Substitutions in a nanobody against ribosomal protein uL24c

The target is the large ribosomal subunit protein uL24c from Pyropia yezoensis.

Target sequence: MKGPSKTTKNNTKIKLKKGDLVQVISGSDKTKTGEIIAIIYKTNKVIVKGINLKVKHKKPQQEGETGEIIKFEAPIHTSNVMLFSEQNNIASRSSVIINDKGQKIRKLKKTGELIK

Starting nanobody, numbered sequentially along the chain: QVQLVESGGGLVQPGGSLRLSCAASGSISFPLVMGWYRQAPGKQRELVAHITLSGRTKYADSVKGRFTISRDNAKNTVYLQMNSLKPEDTAVYYCNERRLNFGADSDRFDFGNNSWGQGTQVTVSS

Here is the predicted structure of the unmutated complex.
């Protein structure tokens, strides 16, 4: 009756773009939203403003150099975020459609909103 | 492989202003932190200001209220607006950028790469 299920790899190429508003869907920042400010294609990660904040102490590297403290957003895996609709206050997956000019655009599945 | 090109230094009278800029050229994915450091003769190099990719800033106490750092992420360019300049601001100003080490995991990543500009002289003298 039951065999091993074959999970369809639903790892689409990164559809997220710089400037996208996303919601964190897992981990300690779950439910927070932020704008994507960088995408790291090699590791399928994004940097999201205000999310995954880290503090690093840079020790002096040369004689006479002072150390410093740097607070920054560290990368998170794209599986931990979804596109977020401010208008409908909901996270949604997207699909790609082609507009009247033949350009690929993204459509939020839950809301029907179009984003570029 | 990053090349930092600084501009905007020069000679200015006390109370004057200068605007430094530093464009990061070459193939860089994203400079996480950009900033300005300075070194006066006989002194240690010191941080002037830095700005992160998200716009978080830090200033040396000696320049707060007088200097403003900003960046244009589309141009990979950092700016330092220096107002109310004083003779003690005389130094060589260096642009710096730092990137993530791509091989580090999230719990242990560090700023493995530094790139420095060649420096631009700022002289504040009557």

All structures and effects on binding described here are computed predictions rather than measurements.

The first step makes L32→I in CDR1 and A104→G in CDR3, and the predicted grip on the target tightens. Binder residue 32 rests against the target's F72 as either leucine or isoleucine, while residue 104 makes no lasting contact in either form. The contacts therefore do not explain the gain. This variant becomes the reference, the design on which further substitutions are made.

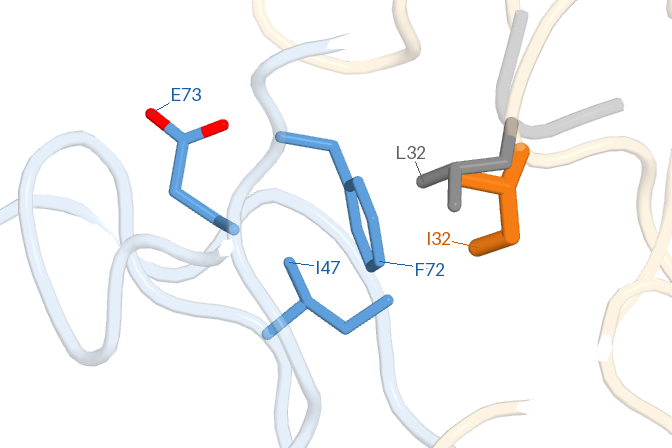
L32→I near target I47, F72 and E73, with the old side chain gray, the new one orange and the target's residues blue. The close-ups each come from a single predicted structure, whose polar contacts are dashed; the text follows the consensus of the predictions, so the two can differ.

Next come T52→S, S54→G and R56→I, all in CDR2, which together are predicted to strengthen binding. Where T52 only grazed the target, S52 lies against its F72 and hydrogen bonds to its E73. G54 keeps a hydrogen bond to E73, using its backbone. R56 formed a salt bridge with E73 but held a positive charge near the target's K71; I56 gives up the bridge and packs against K71, keeping contact with target L53. Relief of charge repulsion may contribute, though the substitutions cannot be credited separately. The binder's H50 also gains a hydrogen bond to the backbone of target I69. All three substitutions enter the reference.

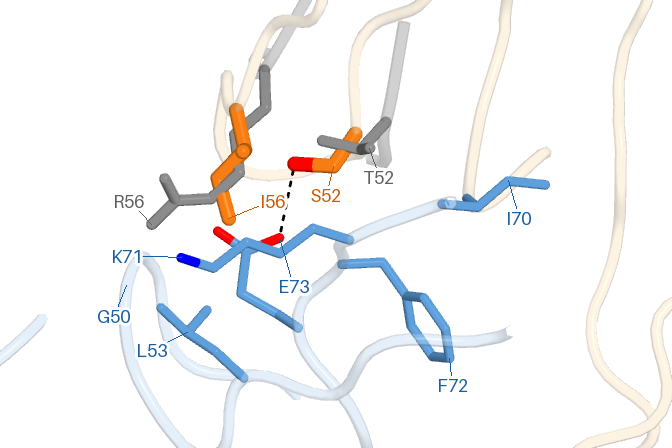
R56→I and T52→S beside target L53, K71, F72 and E73.

With G54→K and F111→W, the variant is predicted to perform far worse than the reference. In the reference, the G54 backbone bonds to target E73, and F111 in CDR3 lies against target K56, I70 and F72. The variant has no reliable pose, so its contacts cannot be read. Both substitutions add bulk, making crowding a possible cause, and neither is kept.

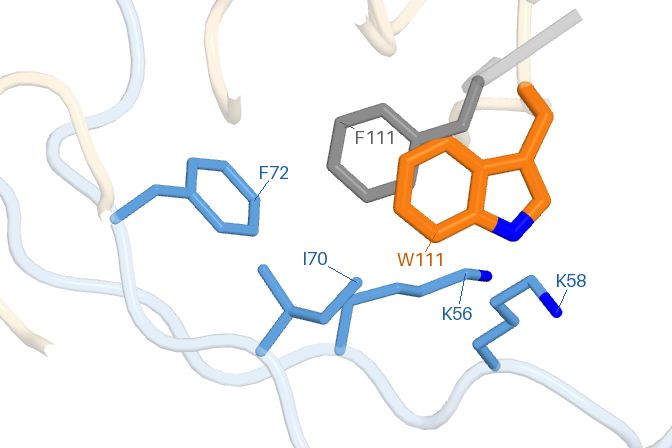
F111→W with target K56, K58, I70 and F72.

The variant carrying S52→W and I56→R behaves as a severely compromised binder in the prediction, and is set aside. Again no dependable pose emerges. Tryptophan is much larger than the serine that fits beside target F72 and E73, and arginine would return a positive charge to the vicinity of target K71. The starting design accommodated R56, so I suspect the tryptophan more.

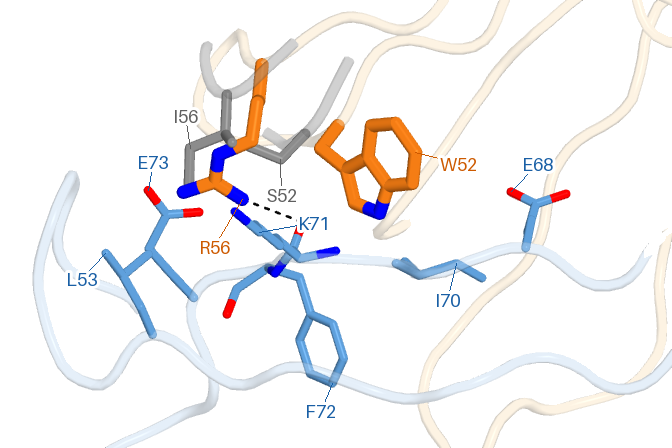
S52→W and I56→R among target L53, K71, F72 and E73.

The combination of S52→N, L100→P and F111→S seems to hurt predicted binding badly. N52 keeps the serine's contacts and adds a hydrogen bond to the backbone of target K71. In CDR3, however, P100 loses the leucine's contact with target P75, and S111 loses the phenylalanine's packing. The pose shifts, and backbone hydrogen bonds from binder G54 and F109 disappear. An added hydrogen bond apparently cannot offset this wider disruption. The reference stands.

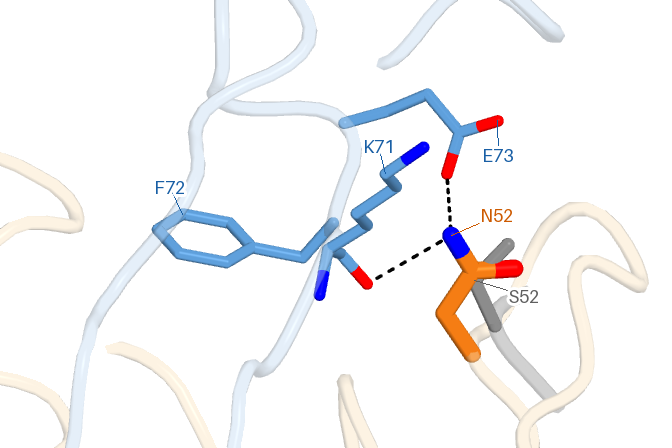
S52→N next to target K71, F72 and E73.

With the reference as the baseline, F30→I and G112→D raise predicted affinity. In CDR1, F30 touched target A38 and I47, and I30 reaches I40 as well, suggesting that a branched aliphatic side chain suits this hydrophobic patch. Residue 112 has no stable contact before or after, although neighboring F111 gains one with target H57 and F109 loses its hydrogen bond to target K56. Either substitution could be responsible, and both are carried forward.

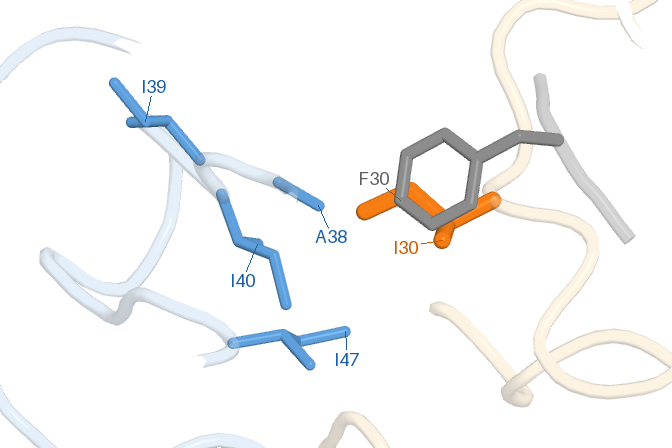
F30→I against target A38, I39, I40 and I47.

Under V33→F and G54→F, the modelled grip loosens sharply, and the variant cannot be placed on the target with confidence. In the reference, V33 sits against target I70 and F72, and G54 comes close enough to bond to E73 through its backbone. There may be too little room for an aromatic ring at one or both sites. The pair is dropped.

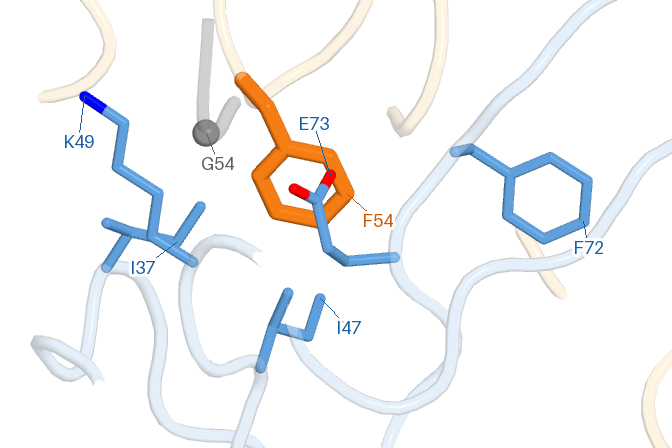
G54→F with target I37, I47, K49, F72 and E73.

Making F109→L and F111→L is expected to leave binding about unchanged. L109 stays on target F72 and exchanges K56 for I70. L111 keeps target K56 and K58 but lets go of H57 and I70. Leucine seems to supply enough nonpolar surface here, so these CDR3 positions need not be aromatic. With no clear gain, the reference keeps its phenylalanines.

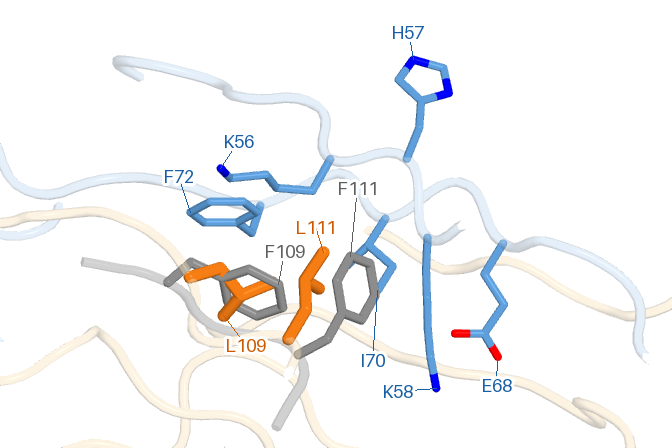
F109→L and F111→L along target K56, H57, K58, I70 and F72.

The I56→T, R98→K variant is predicted to perform worse than the reference. In CDR3, K98 preserves both the arginine's salt bridge to target E68 and its packing on I70. T56 still meets target K71 but no longer reaches target L53. That lost hydrophobic contact is the more visible explanation, though lysine may also be an imperfect replacement for arginine. Neither is retained.

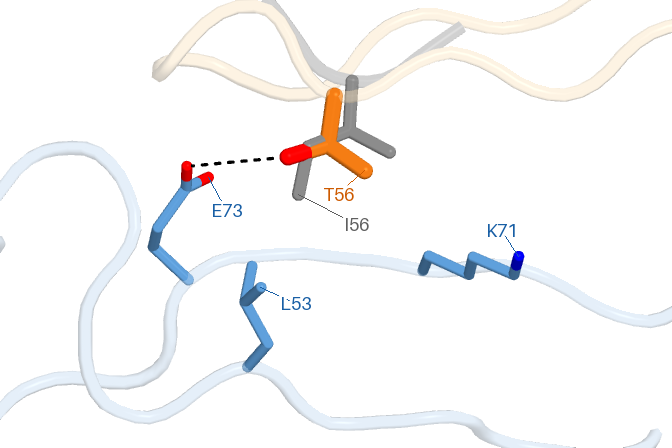
I56→T near target L53, K71 and E73.

Combining I30→V, S52→T and L100→M gives a weaker predicted binder, which is not adopted. The shorter V30 loses its hold on target A38, I40 and I47. T52 stays against target F72 but lacks the hydrogen bond to E73, just as it did before serine replaced it. Binder H50 and I56 also lose contacts. M100 keeps target P75 and adds F72, but that apparently does not compensate.

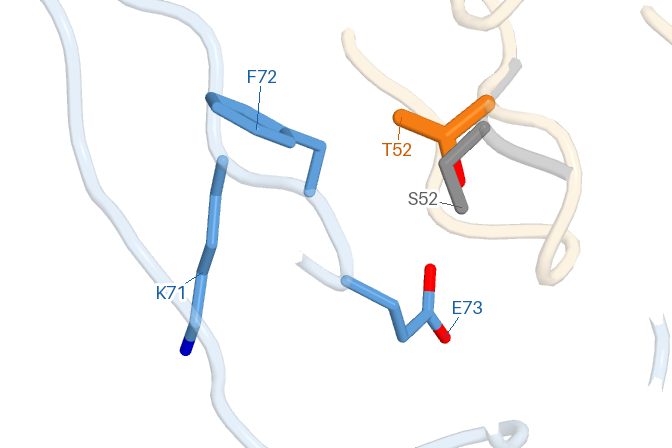
S52→T beside target K71, F72 and E73.

Together, L53→P, R98→M and D107→T seem to hurt in the prediction. The binder's L53 covered target I37 and I47, whereas proline reaches only I47. M98 touches target F72 but cannot form the salt bridge to E68. T107 gives up the aspartate's hydrogen bond to target T43 and salt bridge to K45. Some framework contacts appear while I30 loses packing. Each substitution removes something plausibly useful, so the blame cannot be assigned, and the reference is unchanged.

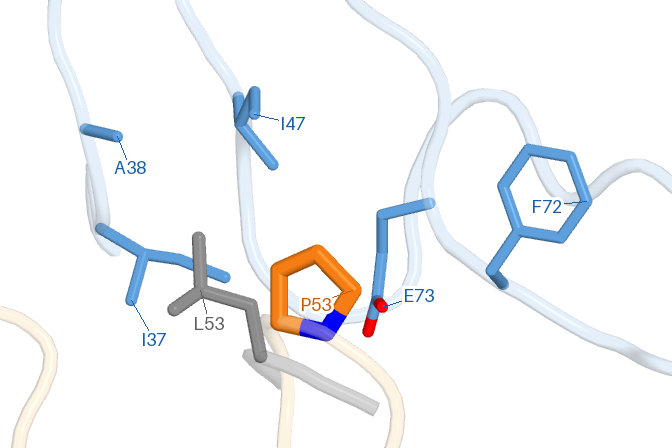
L53→P on the binder, with target I37, A38, I47, F72 and E73.

Relative to the reference, G54→H and I56→N lower predicted affinity steeply, leaving no trustworthy pose, and are discarded. Histidine adds a ring where glycine approached target E73, and asparagine puts a polar group where isoleucine met target L53 and K71. Lysine, phenylalanine and histidine at binder position 54 have now all accompanied a loss of the pose. Each came with another substitution, but the pattern suggests a site with little room.

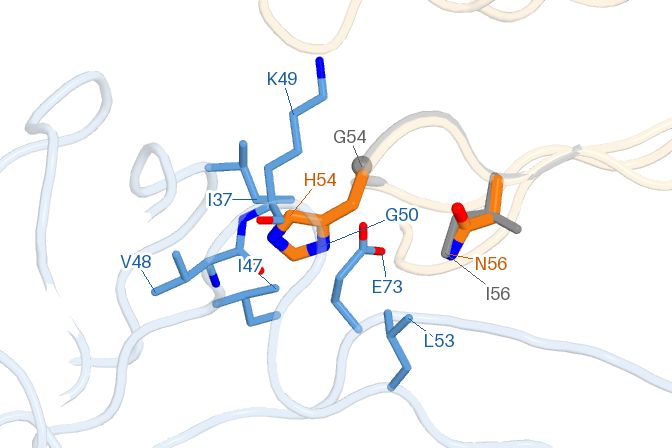
G54→H and I56→N, with the variant laid onto the earlier design's pose, near target I37, I47, K49, L53 and E73.

With I56→S and D107→Y, the computed grip loosens. S56 leaves target L53 and only brushes K71. Y107 trades the aspartate's polar contacts with target T43 and K45 for packing on A74 and P75, and binder I30 slips off target I47. As with threonine, a small polar residue at 56 seems a poor replacement for isoleucine, although the tyrosine may share the blame. The reference stays.

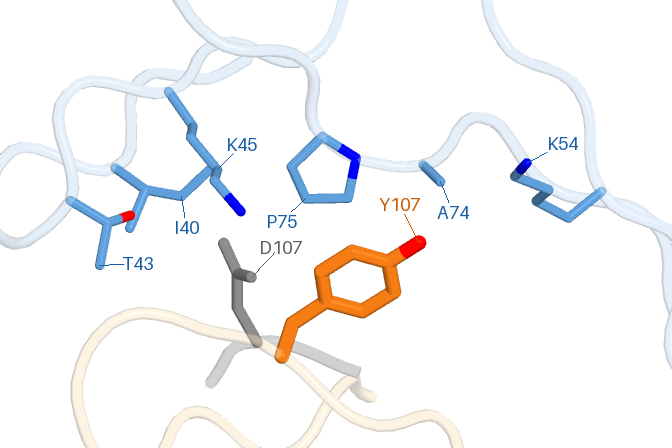
D107→Y among target T43, K45, A74 and P75.

My guess from the prediction is that N101→T, D107→Y and F111→P leave binding about unchanged. Residue 101 has no persistent contact in either form, Y107 again lies on target A74 and P75, and P111 retains only target K58. Meanwhile the binder's L47 and H50 gain contacts with target E68, which may compensate. Since Y107 is tolerated here, I56→S becomes the likelier cause of the previous loss. These substitutions are not carried forward.

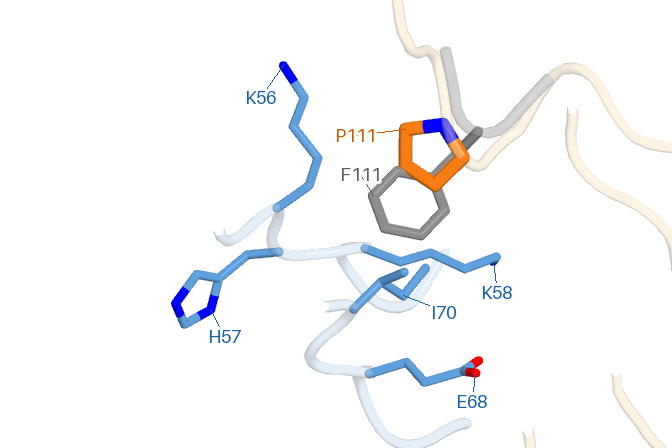
F111→P with target K56, H57, K58, E68 and I70.

The variant with V33→W and K58→M is expected to perform worse than the reference. The binder's K58 hardly met the target, and methionine there packs on target I69 and K71. W33, however, keeps target I70 and loses F72. Binder I30 also leaves target I40 and I47, and H50 loses its bond to the I69 backbone. The large ring may be displacing its neighbors, consistent with the earlier F33 variant. Both substitutions are dropped.

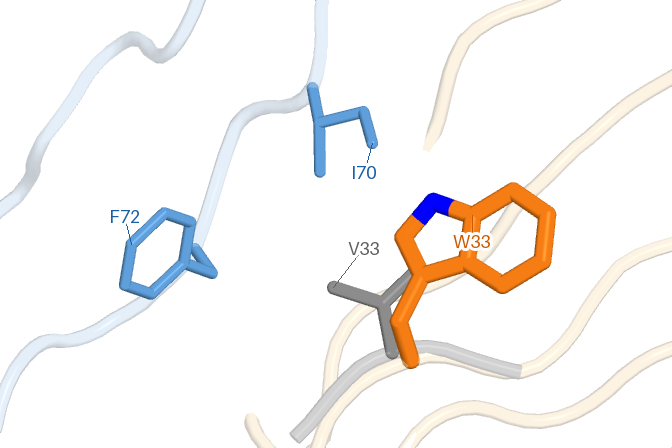
V33→W beside target I70 and F72.

The S52→F, L100→P, F111→L variant is modelled as a much poorer binder, with no credible pose, and is not kept. L111 was tolerated earlier, so suspicion falls on the other substitutions. Phenylalanine cannot make the serine's hydrogen bond to target E73 and may crowd F72. Proline, which previously failed to reach target P75, may also distort CDR3.

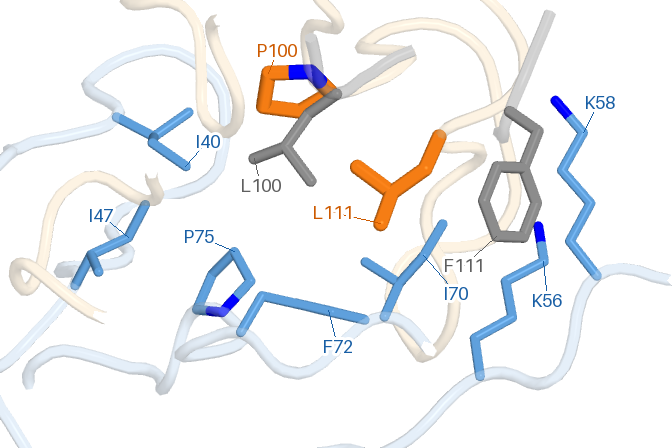
F111→L and L100→P with target K56, K58, I70, F72 and P75.

The I56→F and F102→Y changes seem to hurt predicted binding. F56 keeps target L53 and K71 and adds E73, while Y102 lies on target I40 as phenylalanine did. The contacts offer no clear reason for the decline, though a ring beside a carboxylate or a hydroxyl near a hydrophobic patch could carry a cost. The reference is retained.

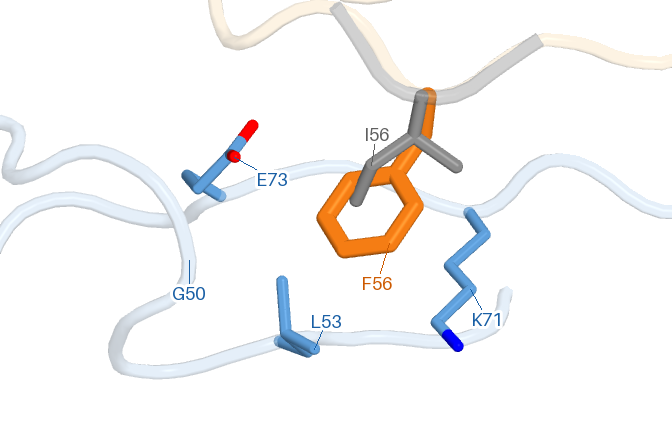
I56→F against target L53, K71 and E73.

The best design overall is thus the reference carrying F30→I, L32→I, T52→S, S54→G, R56→I, A104→G and G112→D. It is predicted to bind far better than the starting nanobody, with a confidently modelled interface.

Final sequence: QVQLVESGGGLVQPGGSLRLSCAASGSISIPIVMGWYRQAPGKQRELVAHISLGGITKYADSVKGRFTISRDNAKNTVYLQMNSLKPEDTAVYYCNERRLNFGGDSDRFDFDNNSWGQGTQVTVSS

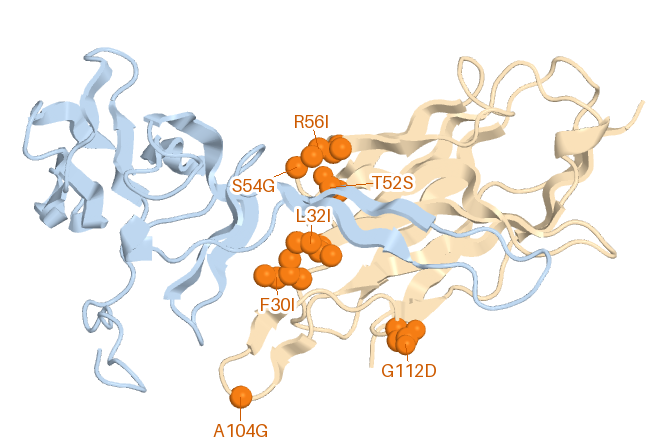
The whole final complex, with the target pale blue, the binder pale orange and side chains that differ from the start as orange spheres.

For this target, the predictions favor moderately sized hydrophobic side chains on its nonpolar patches. Binder I30, L53 and F102 cover the patch formed by target I37, A38, I40 and I47. Binder I32 and V33 meet target F72, with V33 also on I70, and L100 meets target P75. At binder position 56, isoleucine is favored against target L53 and K71; variants with charged, polar or aromatic residues there all fare worse.

The favored polar contacts center on two target glutamates. E73 takes hydrogen bonds from binder S52 and the G54 backbone, and both positions appear to need small residues. E68 pairs with the positive charge of binder R98 and a hydrogen bond from Y37, while binder H50 bonds to the backbone of target I69. Binder positions 107, 109 and 111 are more forgiving, accepting some replacements at little predicted cost.

The predictions argue against bulky residues at binder positions 33, 52 and 54, proline at 100, and shortening I30. Because every step changes several residues at once, these preferences are inferences, firmest where a pattern repeats.